# Fitting a minibinder to deoxycytidylate deaminase

This site on deoxycytidylate deaminase poses a mixed chemical problem. A strand edge offers backbone hydrogen bonds, while the surface around it interleaves greasy side chains with polar and charged ones. A binder has to cover the former without leaving the latter short of partners.

Target sequence: MSEKQISGTSPAGDGGRVRSETACQKREGYLEWPDYFMAVAVLTAQRSKDPNTQVGACIVNPENKIVGIGYNGMPIGCSDDVMPWGKTASNELDTKYPYVCHAELNAFVNKNSADVKGCRIYVTLFPCNECAKLIIQAGIKEVIFVSDKNHDKSEVKAAKRLFDLTGITYTRFTPKRRQLVVDFD

The 71-residue starting binder: GRSFAELLADPDVRPSLSITYEPNNDDDDPDDPNDLRAVLRVTLRNRAGRVLMEVPNTAEVLDQLAAARRQ

Folding the sequences together gives this model.
């Protein structure tokens, strides 16, 4: 037994009909891609166990697919309970700096694509020089960053020189939404 | 006032996670108003949307959120 589709008729009301609108149009309050990808990087940073600085990174291809995310942390097999997290110590080997892997490195090594050539990377903190070298060699073409707080450090100045020489663009993130809220219920 | 844990036990209190982009007030460059930081907080609101408490997103806060939601 098949059902016939019966066309309905609108009650007639010529010039008095209230227009029905917007129900057939796309929602306007959606999260645009840049705000979305940076929010992913910000949330990814929350996995970091670094008590001082939590950094997140999100690598995106030209088709707006996330191909890698990462946060700063100790290498696989290095217990977070054993490794030093301090920024200063009398012996530099008792600080985090010789050991910690940066978010950019971890985003790259955890990628789910054969490569990241032509991608852009969203980062919560401007890359250091070592991560800039990685970004260049991986073929990433654009860096979008939130914080440039370390701009006076030689490592960041070197990163910018490398990006300028290789034609990699770096753009300060300009949020369209100053606050994003996610309810847990 | 009520503690974070006491507020989470109140069924009329709504927890949310917020990401806010704020000027970076680090002492390194206080004159750069365009330098931002992303600040992630847990916010507790009543049903009318009024903020009752706002706390940093820490492992301890996340553990308390998880405990309150297992009921």
């Amino acid at each position: 037994m098949s059902e016939k589709q019966i066309s309905g008729t609108s009650p007639a009301g010529d010039g008095g009909r209230v227009r029905s609108e917007t129900a057939c149009q796309k929602r306007e309050g959606y999260l645009e891609w840049p705000d979305y990808f940076m929010a992913v990087a910000v949330l990814t940073a929350q996995r970091s166990k670094d008590p001082n600085t939590q950094v997140g990174a999100c690598i995106v291809n030209p088709e707006n697919k996330i191909v890698g995310i990462g946060y700063n942390g100790m290498p696989i097999g290095c217990s977070d309970d054993v490794m030093p997290w301090g920024k200063t110590a009398s012996n530099e080997l008792d600080t985090k700096y010789p050991y910690v892997c940066h978010a950019e490195l971890n985003a790259f090594v955890n990628k789910n694509s054969a490569d990241v050539k032509g991608c852009r990377i969203y980062v919560t903190l401007f890359p250091c020089n070592e991560c800039a070298k990685l970004i260049i060699q991986a073929g990433i073409k654009e860096v979008i960053f939130v914080s440039d707080k370390n701009h006076d450090k030689s490592e960041v100045k070197a990163a910018k020189r490398l990006f300028d020489l290789t034609g990699i663009t770096y753009t300060r993130f300009t949020p369209k939404r100053r606050q994003l809220v996610v309810d847990f219920d | 006032g009520r503690s974070f844990a006491e507020l989470l036990a109140d069924p009329d209190v709504r927890p949310s996670l917020s990401i806010t982009y704020e000027p970076n007030n680090d002492d390194d460059d206080p004159d750069d108003p365009n330098d931002l930081r992303a600040v992630l907080r847990v916010t507790l609101r009543n049903r009318a949307g009024r903020v009752l408490m706002e706390v940093p997103n820490t492992a301890e806060v996340l553990d308390q959120l998880a405990a309150a939601r297992r009921q």

All structures and binding outcomes here come from computation, and none has been measured. Each round makes substitutions in the best design so far. Residues belong to the binder unless marked as the target's.

## The paired strand and its neighbors

Problem 1: P15 makes a backbone hydrogen bond with target F184, and R69, in the second helix, forms a salt bridge with target D185. What does P15L+R69S do?

Solution: The pair is predicted to be tolerated, without gain, so the start stays. L15 keeps the backbone bond, which needs no particular side chain. S69 makes no lasting contact, but a new salt bridge from R45 to target D183 may compensate.

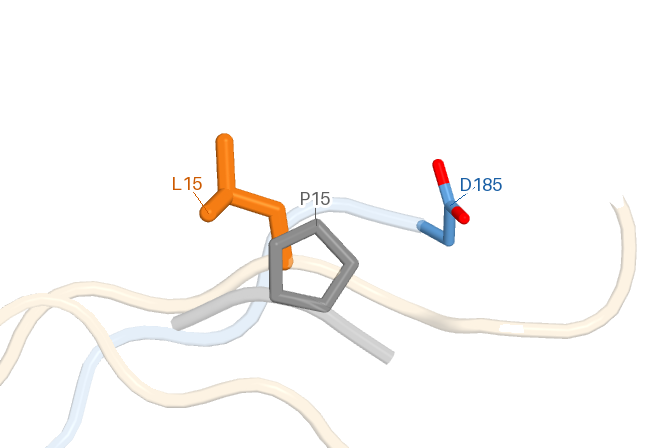
P15L with target D185, showing the old side chain in gray, the new in orange and target residues in blue. Each close-up shows one of several predicted models, with close polar atoms joined by dashes; the text goes by what most predictions agree on, which may be fewer bonds.

Problem 2: I19, in the first strand, rests against target A39 and V42 and pairs with the backbone of target L180. L36, in the second strand, touches target P175. How does I19N+L36W fare?

Solution: It underperforms badly in silico and is dropped. The binder cannot be placed reliably. A polar amide on a greasy helix face could be costly, as could tryptophan's bulk.

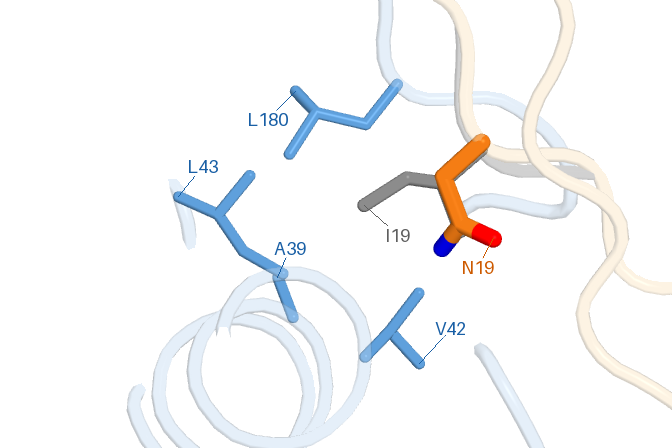
I19N with target A39, V42, L43 and L180.

Problem 3: S18 touches target Q179. Y21 sits among target M38, V146, F173, P175 and R178, and pairs with that arginine's backbone. What follows from S18E+Y21L?

Solution: This variant is expected to be a far weaker binder and is set aside. Its position is uncertain. Leucine probably cannot fill the aromatic ring's space, though the added charge may also matter.

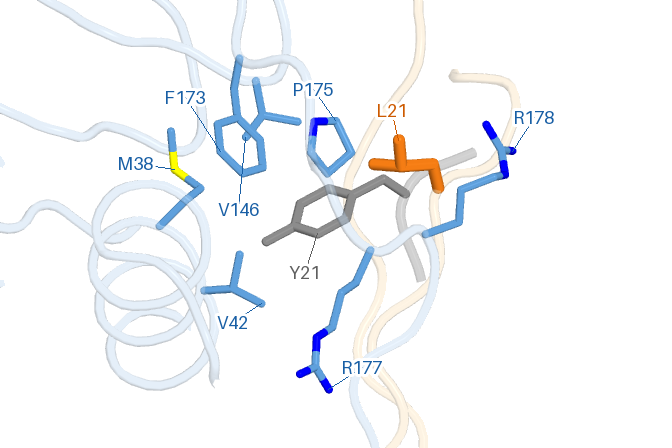
Y21L with target M38, V146, F173, P175 and R178.

Problem 4: L17 pairs with the backbone of target V182 and leans on target F184, while A38 touches target V42. What happens with L17W+A38M?

Solution: The design is predicted to bind more weakly, so the start remains. No dependable complex emerges. Both side chains grow, which suggests crowding at either position.

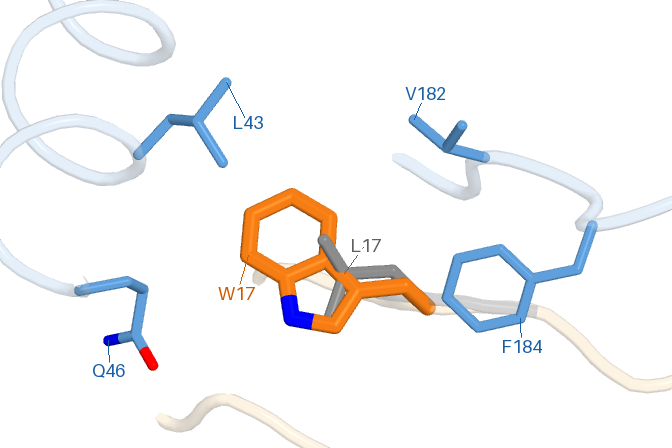
L17W with target L43, Q46, V182 and F184.

Problem 5: Loop residue D28 has no regular partner, and A38 meets target V42. How does D28E+A38V compare?

Solution: It is about level by the score and is not kept. V38 reaches target V146 as well as V42, but E28 approaches target D152, and D35 trades packing on target D148 for a close approach of like charges. Repulsion may offset the added packing.

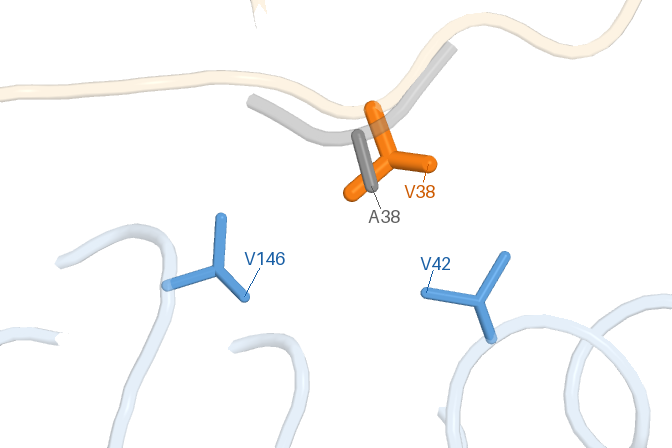
A38V with target V42 and V146.

Problem 6: S16 lies against target D183, and I19 against target A39 and V42. What comes of S16F+I19M?

Solution: Predicted binding hardly moves, and the start is retained. F16 spreads over target V181, V182 and D183, while M19 preserves isoleucine's contacts, plausibly because it is also nonpolar and similar in size. R14 gains salt bridges to target D183 and D185, and S18 leaves target Q179. More contact does not guarantee a better prediction.

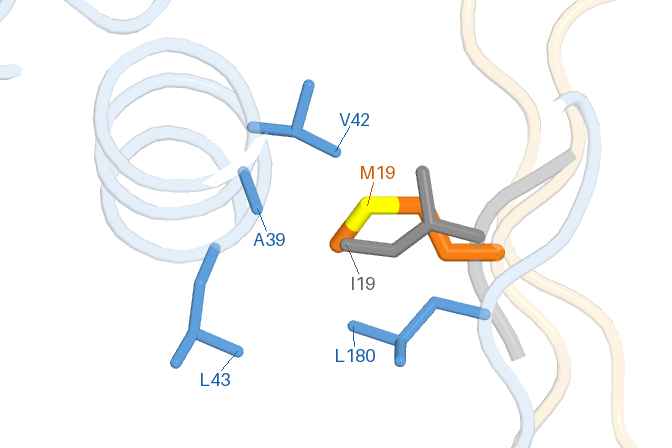
I19M with target A39, V42, L43 and L180.

Problem 7: I19 covers target A39 and V42, and Y21 occupies the pocket around target M38 and F173. Where does I19Y+Y21V land?

Solution: It is far inferior by the score and is discarded. No clear binding mode appears. Moving the ring along the strand may overfill one site and underfill the other.

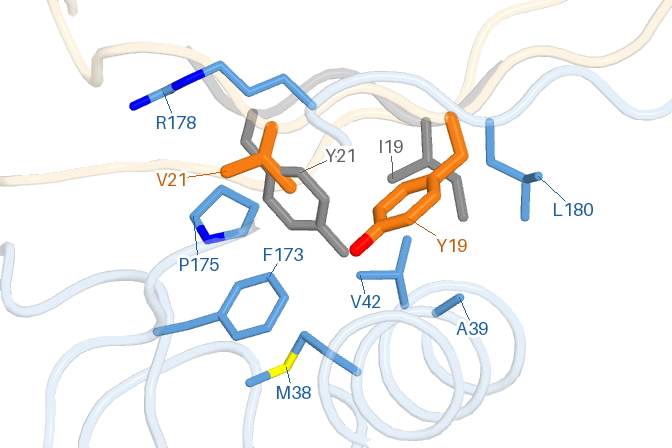
I19Y+Y21V with target M38, A39, V42, F173 and P175.

## The second helix and the sheet

Problem 8: L40, in the second strand, touches target Q46, and R69 pairs with target D185. What is the effect of L40V+R69L?

Solution: This pair outperforms the start in silico and becomes the best design so far. V40 still meets target Q46, while L69 exchanges the salt bridge for packing on target F184. Covering that ring may be worth more than an exposed charge pair, and valine suits strands, but the contributions cannot be separated.

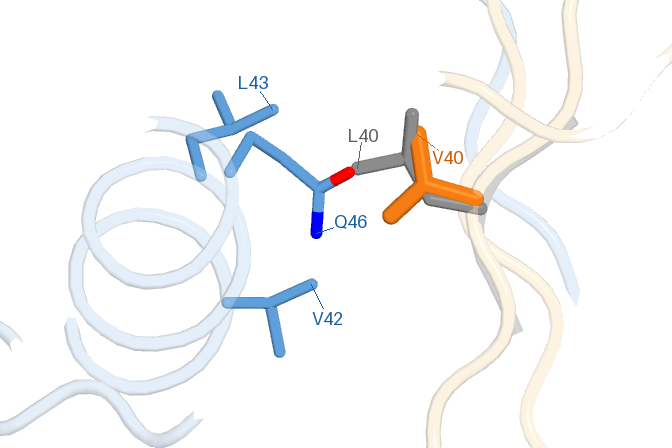
L40V with target V42, L43 and Q46.

Problem 9: P15 now touches target F184 in addition to bonding with its backbone, and L69 contacts the same residue. What does P15Y+L69M change?

Solution: The substitutions are predicted to be tolerated but are not adopted. Both new residues keep those contacts. L17 and L65 lose touch with target F184, and N57 loses its hydrogen bond to target Q46. This corner seems to accept several packing arrangements.

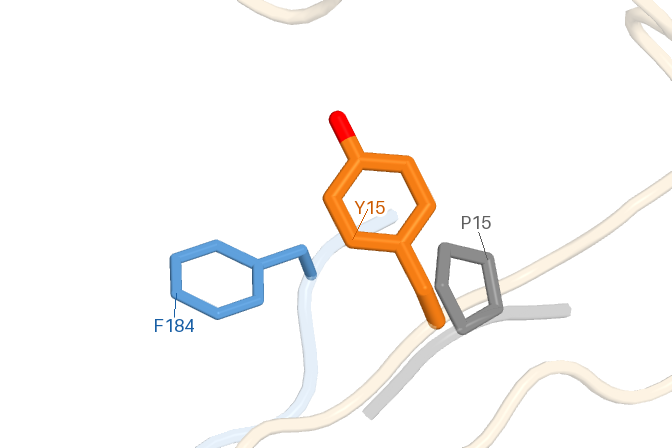
P15Y with target F184.

Problem 10: Y21 fills its pocket, now including target V42, while L62 in the second helix has no consistent target contact. How does Y21D+L62S do?

Solution: It is predicted to be severely damaging and is rejected. The complex is too uncertain to read. Aspartate would put a charge among nonpolar groups, and serine might also unsettle the helix.

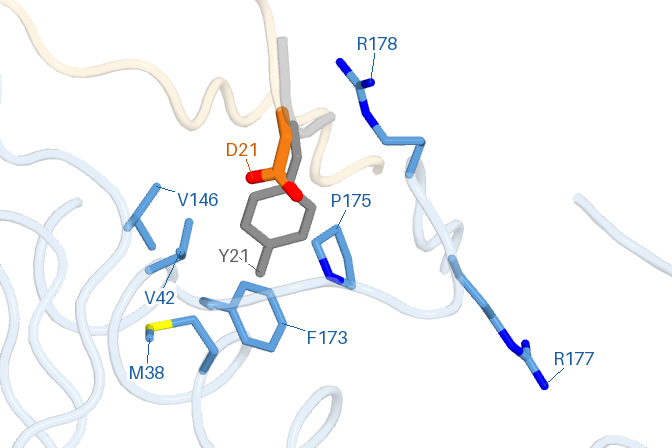
Y21D with target M38, V42, V146, F173 and P175.

Problem 11: S16 contacts target D183, and V40 contacts target Q46. What about S16I+V40M?

Solution: The variant underperforms in silico and goes no further. I16 stays on target D183, and M40 touches target L43 and Q46. Meanwhile I19 loses target L43, and N57 loses its bond to target Q46. The longer methionine may displace its neighbors, though I16 could share the blame.

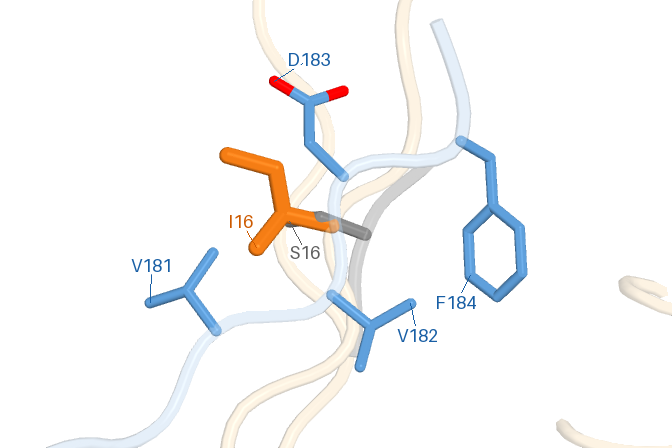
S16I with target V181, V182, D183 and F184.

Problem 12: S18 lies beside target Q179 and V181, and L65 rests on target F184. Does S18N+L65I shift the prediction?

Solution: Expected binding is about the same, so neither substitution is kept. N18 retains only target V181, and T20 loses its hydrogen bond to target Q179. I65 remains on target F184, joined by L62, which perhaps balances the losses.

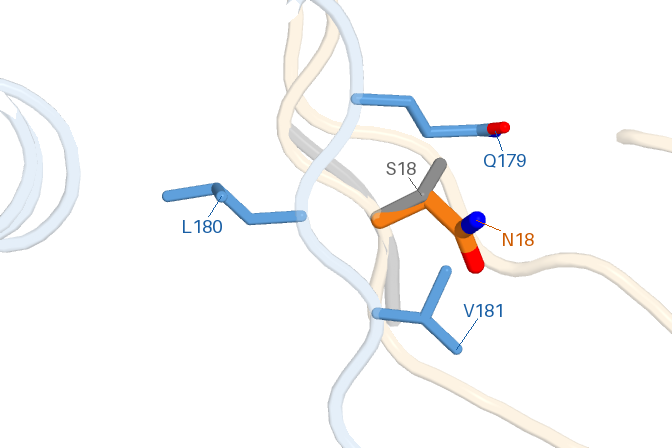
S18N with target Q179, L180 and V181.

Problem 13: With S18 still beside target Q179 and V181, and Y21 in the pocket by target F173, what does S18V+Y21E bring?

Solution: It is predicted to bind much more weakly and is abandoned. Again there is no trustworthy placement. Leucine, valine, aspartate and glutamate at position 21 all accompany large losses. Each comes with another substitution, but the missing tyrosine is the likeliest common cause.

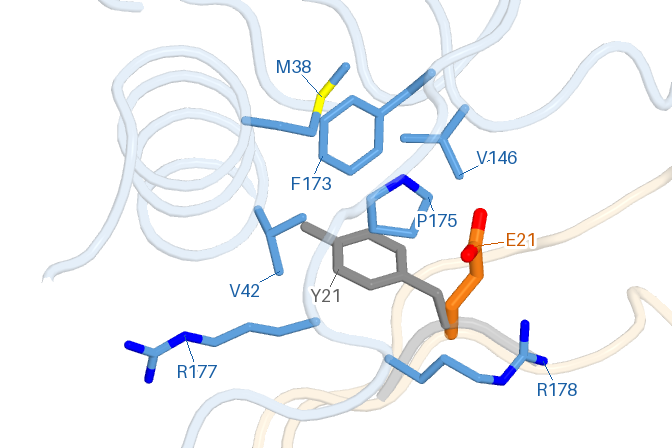
Y21E with target M38, V42, V146, F173 and P175.

## The loops and the rim

Problem 14: Of two loop residues, D26 has no stable target contact and N57 hydrogen bonds to target Q46. What results from D26T+N57G?

Solution: The pair is far superior by the score and is carried forward. T26 has no steady partner either, and G57 only grazes target Q46. However, L62 now settles against target Q46 and D63 forms a salt bridge with target R47, while S18 loses target Q179. Glycine's small size and flexibility may let the second helix approach, although removing the charge at position 26 could also help.

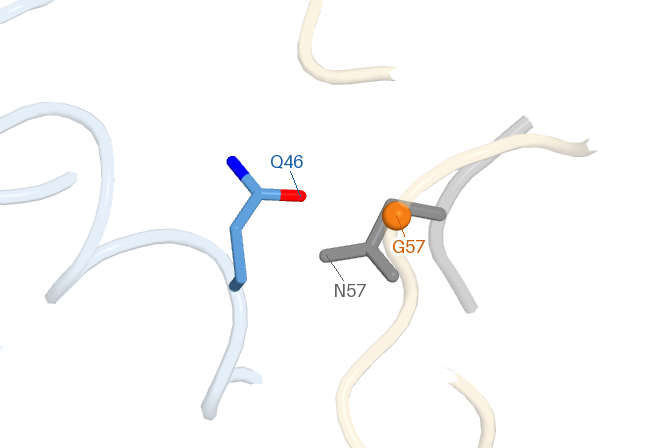
N57G with target Q46.

Problem 15: P15 both touches and bonds to target F184, and N34 has a backbone hydrogen bond with target R172. How does P15A+N34D turn out?

Solution: It roughly ties in silico, leaving the best design so far unchanged. A15 keeps the backbone bond without the packing, and D34 only brushes target R172. The lost contacts appear to matter little.

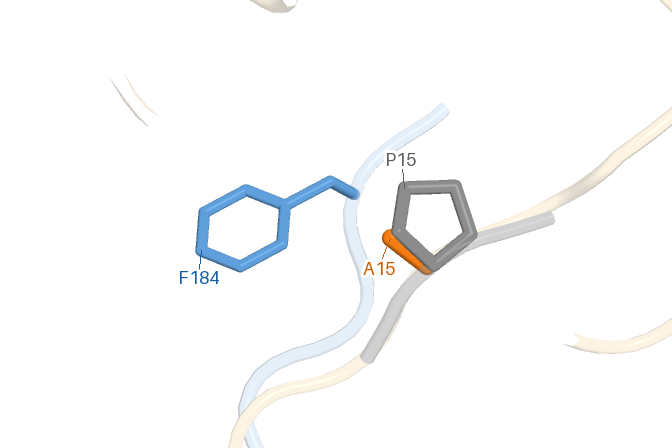
P15A with target F184.

## The whole interface

The overall best design carries D26T+L40V+N57G+R69L. It is predicted to bind far more tightly than the start, with a confidently modelled interface.

Final sequence: GRSFAELLADPDVRPSLSITYEPNNTDDDPDDPNDLRAVVRVTLRNRAGRVLMEVPGTAEVLDQLAAALRQ

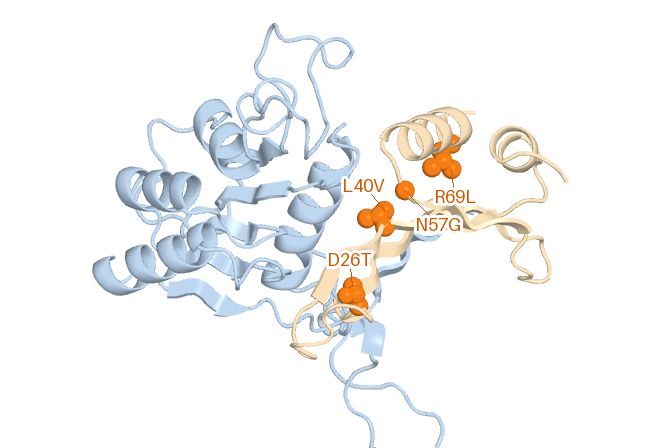
The final complex, with the target in pale blue, the binder in pale orange and side chains that differ from the start as orange spheres.

The predictions favor a strand whose positions 15, 17, 19 and 21 pair with the backbone of target F184, V182, L180 and R178. They favor tyrosine at 21, a medium nonpolar side chain such as isoleucine or methionine at 19, and leucine at 17, while position 15 is permissive. On the second strand, compact residues fare best: alanine or valine at 38 and valine at 40.

Around this core, the favored design has glycine at 57 together with threonine at 26, nonpolar residues at 65 and 69 covering target F184, and L62 and D63 meeting target Q46 and R47. With the caution that every substitution is tested in a pair, the predictions argue against replacing Y21, putting asparagine or tyrosine at 19, and adding bulk at 17, 38 or 40 beyond the sizes above.